# Side-chain substitutions in a minibinder for P-II

The target is the bacterial nitrogen regulatory protein P-II.

Target sequence: MKLLVAIIRPDRLEAVQLALRKVLDENDTYRITVSPVEGHGAQQGEVEFVRGQKVRPRMIAKLQVTIGVNDDYVERAISAIIEGARTGSVGDGKIFVLPMLECIRIRTSERGGDAI

Starting binder sequence: SEKFFLKNGKWILEDDKGLQEAALVIPLSKDWLILIFENKKGEMRAFLVKKDGKEAIEIEFYDLNQ

The two are predicted to dock like this:
């Protein structure tokens, strides 16, 4: 099991959700969480000048999309997120692949890959 | 072998090759960060790091611009 953490453009969320639905099991439609996030290190090209001095904006808005997937779905899920999120411009984002030791469905107490 | 600590408001990786400053810091949760480091050759490594610097694991990542 892996936890995919995608940092994407906010306006690409719907496209990512549609692409993921095509490759994931329909019975497991709620696998994502979405949180607003802000990035500081990617702002070097977005600056303002105040009184002739360079002033950098503090933040760029992104969305964090988190999804747990079984190992045999990892590549398909990554491809779907890329399909939905990519615009071809700088700042399209990144997907991080984290180990997930266990998943437990609260409603049923199911454990492991069947609880995803 | 890898050590992570905060110095002068910046995250530092110390390993066999010396010290590197994090190129990107992404808050994941209350206690966990994703840190990205870039070496002199432009190679990038990502780590899931606890905010106290005492627990870390190297993680894979994909750049959507690639």
């Amino acid at each position: 099991m892996k936890l995919l953490v995608a940092i994407i453009r906010p306006d690409r969320l719907e496209a990512v959700q549609l692409a993921l639905r095509k490759v994931l099991d329909e019975n497991d439609t709620y696998r994502i969480t979405v949180s607003p996030v802000e990035g500081h290190g990617a702002q070097q090209g977005e600056v303002e000048f105040v009184r002739g001095q360079k002033v950098r904006p503090r933040m760029i808005a992104k969305l964090q999309v988190t999804i747990g997937v079984n190992d045999d779905y990892v590549e398909r899920a990554i491809s779907a997120i890329i399909e939905g999120a990519r615009t071809g411009s700088v700042g399209d984002g990144k997907i991080f692949v984290l180990p997930m030791l266990e998943c437990i469905r609260i409603r049923t107490s199911e454990r492991g890959g069947d609880a995803i | 072998s890898e050590k992570f600590f905060l110095k002068n408001g910046k995250w530092i990786l110390e390993d066999d090759k010396g010290l590197q400053e994090a190129a990107l810091v992404i808050p994941l949760s209350k206690d966990w960060l994703i840190l990205i480091f870039e070496n002199k050759k432009g190679e990038m490594r990502a780590f899931l790091v606890k905010k106290d610097g005492k627990e870390a694991i190297e993680i894979e990542f994909y750049d959507l611009n690639q």

The structures and binding effects described here may be plausible, but all are computed rather than measured.

## 1. L28W

What does L28W do to the starting design, the first baseline?

Predicted binding is weaker. Binder Leu28, on strand 4, rests against target Val5, whereas the variant cannot be placed reliably. Tryptophan may be too bulky for this small hydrophobic contact, and leucine stays.

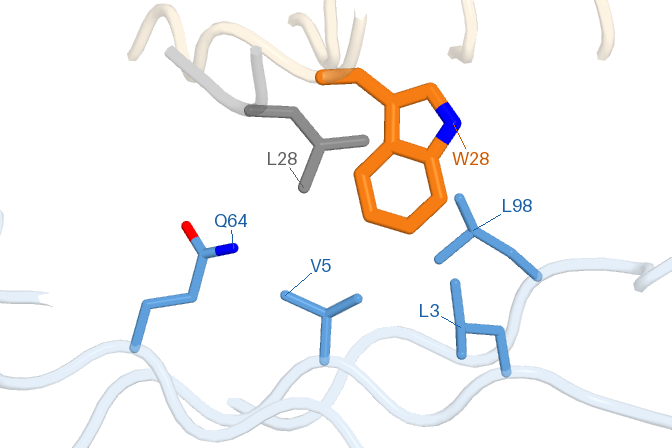
L28W near target Leu3, Val5, Gln64 and Leu98, with the old side chain gray, the new one orange and target residues blue. Each close-up shows one of several predicted models, with close polar atoms joined by dashes; the discussion ignores those that don't recur across predictions.

## 2. E60V and L64W

How do the loop substitutions E60V and L64W fare?

They are expected to reduce affinity and are dropped. In the baseline, binder Glu60 and Leu64 form backbone hydrogen bonds with target Val97 and Gly93, respectively, and Leu64 also meets target Ile82 and Ile95. The new arrangement is uncertain, but tryptophan could crowd that site.

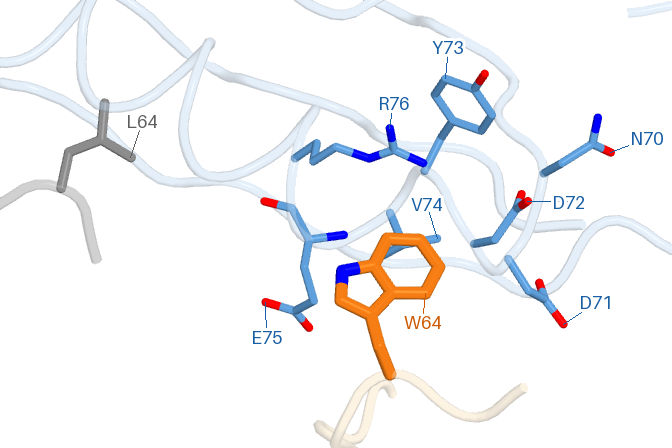
L64W overlaid on the baseline pose, with target residues Asn70 through Arg76 drawn.

## 3. I59A and E60F

Does pairing I59A with E60F help or hurt?

The pair is expected to hurt, so the baseline stands. Binder loop residue Ile59 lies against target Phe96 and Leu98, which alanine would probably cover less well. No dependable complex emerges to show this, and E60F may contribute too.

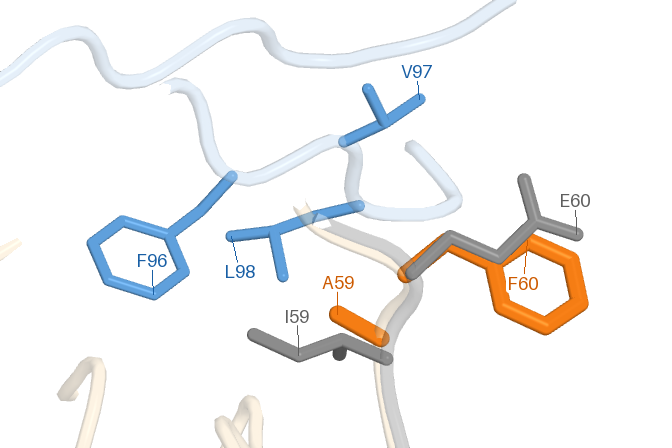
I59A and E60F beside target Phe96, Val97 and Leu98.

## 4. I34L and E60D

What follows from I34L with E60D?

Predicted affinity decreases, and neither is kept. Binder Ile34, on strand 5, contacts target Phe96, while binder Glu60 pairs with the target's backbone. Both substitutions preserve chemical character, so shape or length may matter, though the new contacts are unresolved.

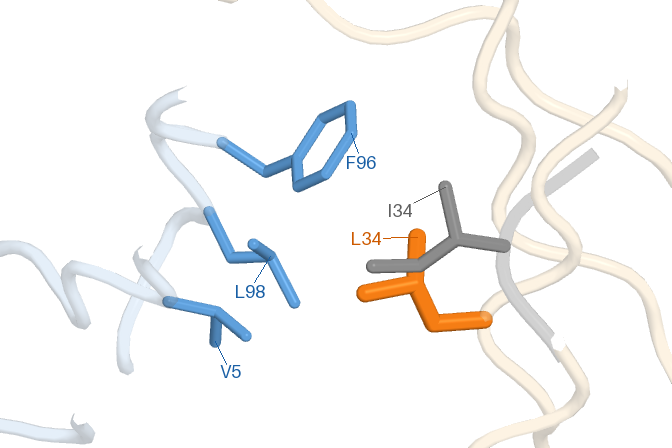
I34L near target Val5, Phe96 and Leu98.

## 5. D63I

How does D63I compare with the baseline?

It is predicted to be damaging, so aspartate remains. Binder Asp63, on strand 8, forms a salt bridge with target Lys94. The variant's placement is unclear, but uncharged isoleucine cannot supply that pairing, a likely reason for the loss.

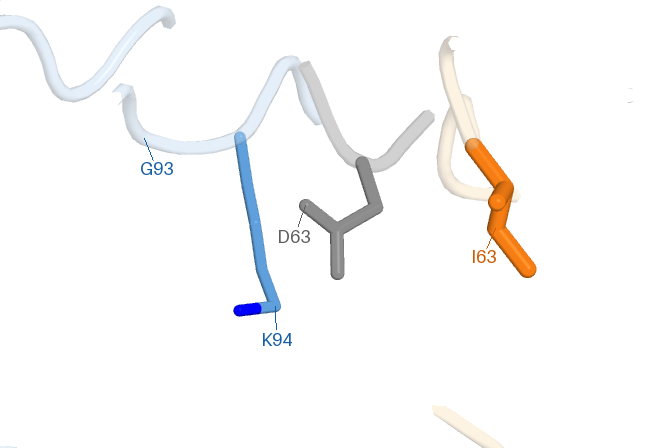
D63I superimposed on the baseline pose beside target Gly93 and Lys94.

## 6. E60Y and N65L

Which way do E60Y and N65L move predicted binding?

Predicted binding is weaker, and both are set aside. Binder loop residue Asn65 touches target Val90 and hydrogen-bonds to the backbone of target Asp92. Leucine's side chain cannot make such a bond. Without a trustworthy pose or separate tests, however, the tyrosine may be equally responsible.

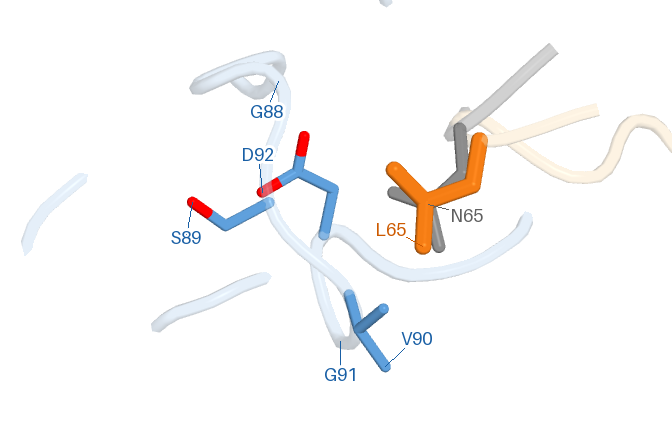
N65L beside the target loop from Gly88 to Asp92.

## 7. Y62R and N65M

What is the effect of Y62R plus N65M?

This design is expected to reduce affinity, leaving the baseline unchanged. Binder Tyr62, on strand 8, leans on target Ile78 and Val97 and pairs with the backbone of target Ile95. Charged arginine may suit those nonpolar neighbors poorly, and methionine lacks asparagine's amide. Neither explanation is backed by a reliable model of the variant.

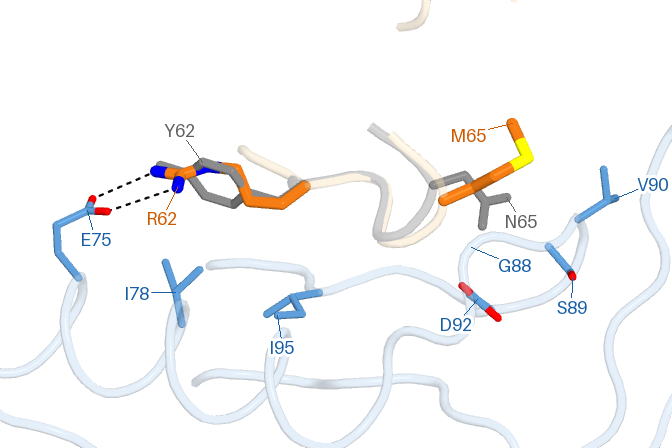
Y62R and N65M with target Glu75, Ile78, Val90, Asp92 and Ile95.

## 8. L64I

What happens with L64I?

Predicted binding is far stronger, and this design becomes the baseline. Binder Ile64 retains leucine's contacts with target Ile82, Asp92, Gly93 and Ile95, and now also fits against target Ala85, Arg86 and Lys94. Branching nearer the backbone apparently suits this niche between helix, loop and strand.

The backbone bond to target Gly93 persists, while that to Arg86 is absent from this model. Binder Asn65 trades its hydrogen bond to target Asp92 for contacts with Gly88 and Asp92, and binder Asp63 sits less snugly against target Lys94.

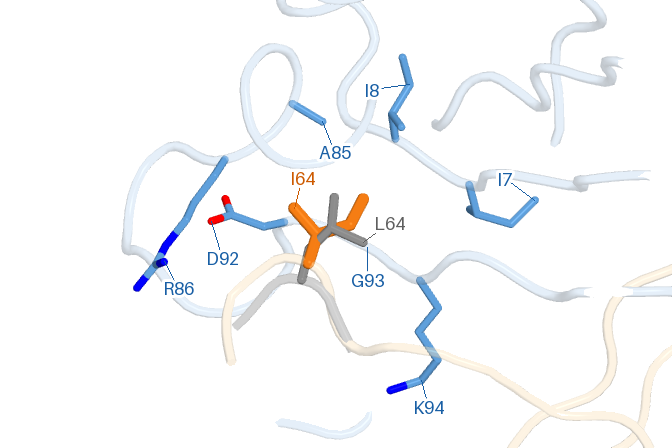
L64I among target Ala85, Arg86, Asp92, Gly93 and Lys94.

## 9. I64W and N65L

How does the new baseline respond to I64W and N65L?

Predicted affinity decreases sharply, so both are discarded. Tryptophan probably overfills the niche that binder Ile64 occupies, and leucine removes a polar group beside target Gly88 and Asp92. The bound geometry is uncertain, and the two effects cannot be separated.

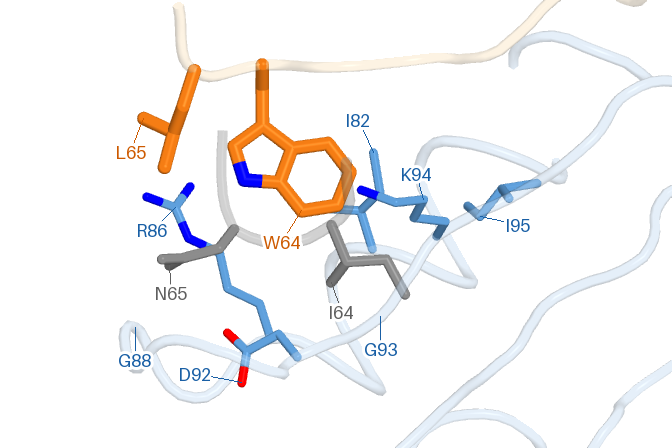
I64W and N65L overlaid on the baseline pose near target Ile82, Arg86, Gly88, Asp92 and Ile95.

## 10. I59R and E60Q

What comes of combining I59R and E60Q?

The combination is predicted to be severely damaging and is not retained. Arginine would bring charge to where binder Ile59 covers target Phe96 and Leu98. Glutamine could in principle keep the backbone bond to target Val97, but no credible pose settles either point.

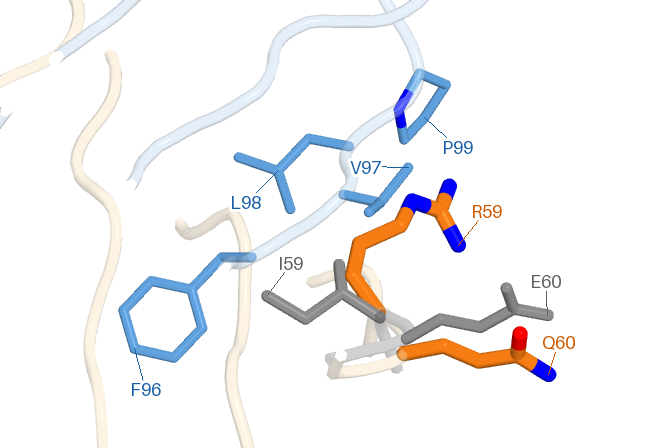
I59R and E60Q along target Phe96, Val97, Leu98 and Pro99.

## 11. I34R and L48K

Do I34R and L48K raise or lower predicted affinity?

They are expected to reduce affinity greatly, and the baseline holds. Binder Ile34 and Leu48, on strands 5 and 6, meet target Phe96 and Leu98, respectively. The replacements cannot be located with confidence, but burying positive charges against this hydrophobic patch would probably be costly.

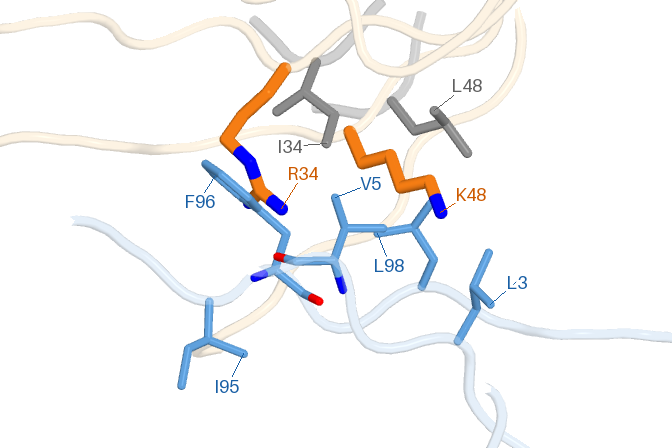
I34R and L48K laid onto the baseline pose near target Val5, Phe96 and Leu98.

## 12. I57E and F61M

Where does a design with I57E and F61M stand?

Its predicted binding is weaker, so it is not adopted. On binder strand 7, Glu57 presses against target Pro99, which isoleucine only grazes. On strand 8, binder Met61 keeps phenylalanine's contacts with target Lys94 and Phe96, and binder Glu60 gains contact with target Val97. These contacts do not explain the decline, though charge beside nonpolar proline may be unfavorable.

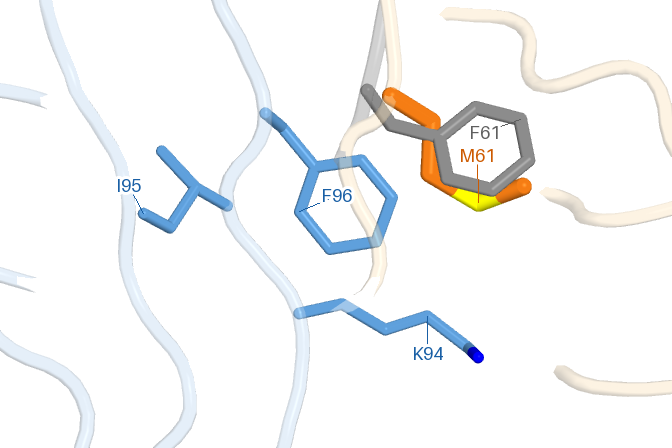
F61M beside target Lys94, Ile95 and Phe96.

## 13. L24D and F61M

And what if F61M comes with L24D?

Predicted affinity increases, and both substitutions enter the baseline. Binder Met61 and Glu60 make the same contacts as in design 12. On strand 4, binder Leu24 skims target His40 and Lys94, while Asp24 skims only His40. A charged residue may suit this peripheral position, but the contacts offer no clear cause, and neither substitution is tested alone.

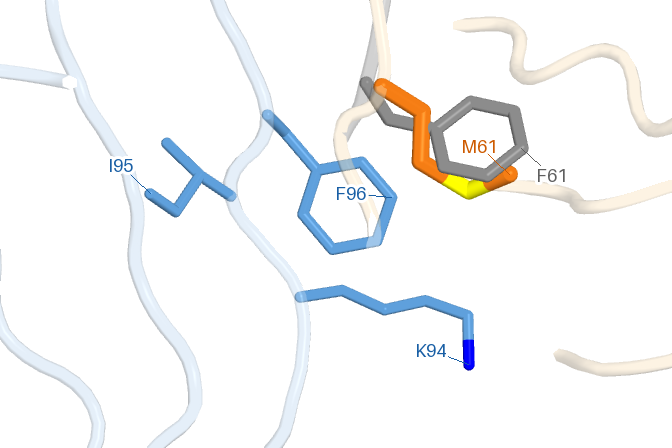
F61M with the target strand from Lys94 to Phe96.

## 14. L48A

What difference does L48A make?

It is predicted to be tolerated, with about the same affinity, and the baseline keeps leucine. Binder Ala48 hardly reaches target Leu98, but binder Ile26 and Ile57 gain contacts with target Ile7 and Pro99, respectively. These may compensate, or bulk here may matter little.

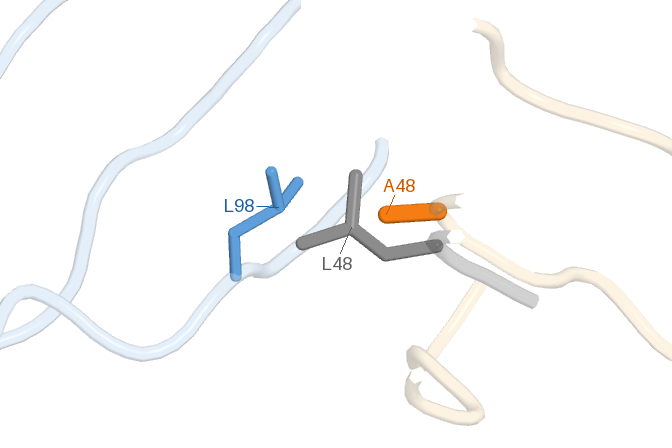
L48A next to target Leu98.

## 15. I36V and N65D

How do I36V and N65D perform together?

They are expected to enhance affinity and are carried forward. On strand 5, binder Val36 keeps isoleucine's contact with target Phe96 but loses that with Lys94. Binder Asp65 still touches target Asp92, giving up asparagine's contact with Gly88 and a hydrogen bond to the Ser89 backbone. Those losses do not account for the gain, which belongs to the pair.

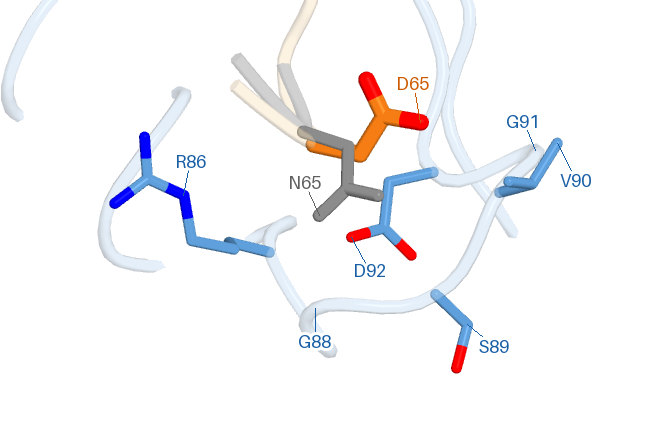
N65D near target Arg86, Gly88, Ser89 and Asp92.

## 16. Y62H

What does Y62H do to predicted binding?

Predicted binding is essentially unchanged, so tyrosine stays. Binder His62 preserves the contact with target Ile78 and the backbone bond to target Ile95, but no longer reaches target Val97. A smaller ring seems sufficient here.

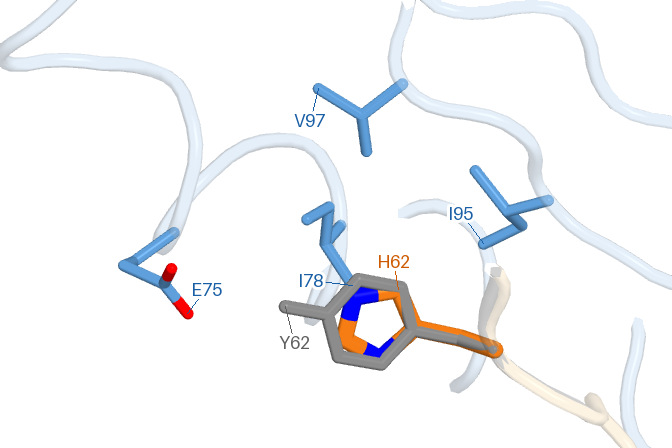
Y62H among target Glu75, Ile78, Ile95 and Val97.

## What the predictions favor

Design 15 is the best overall. It carries L24D, I36V, F61M, L64I and N65D, and its predicted binding is far stronger than the starting design's, with a confidently modelled interface.

Final binder sequence: SEKFFLKNGKWILEDDKGLQEAADVIPLSKDWLILVFENKKGEMRAFLVKKDGKEAIEIEMYDIDQ

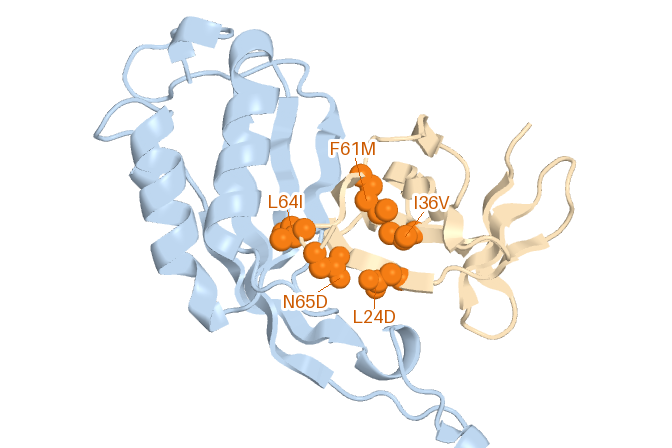
The final complex, with the target pale blue, the binder pale orange and side chains that differ from the start as orange spheres.

The predictions favor a binder whose residues 60, 62 and 64 form backbone hydrogen bonds with target Val97, Ile95 and Gly93. The clearest side-chain preference is isoleucine at binder position 64. Aspartate at 63 complements target Lys94, and either tyrosine or histidine at 62 serves against target Ile78.

Target Phe96 and Leu98 appear to call for nonpolar cover, supplied by binder Ile26, Ile34, Val36, Ala46, Leu48, Ile59 and Met61, with alanine tolerated at 48. Binder Asp24 with Met61, and Val36 with Asp65, are supported only as pairs.

The predictions argue against tryptophan at binder position 28 and isoleucine at 63. Less directly, because these substitutions come paired with others, they also discourage tryptophan at 64, alanine at 59, glutamate at 57, leucine or methionine at 65, positive charge at 34, 48, 59 or 62, and replacing Glu60.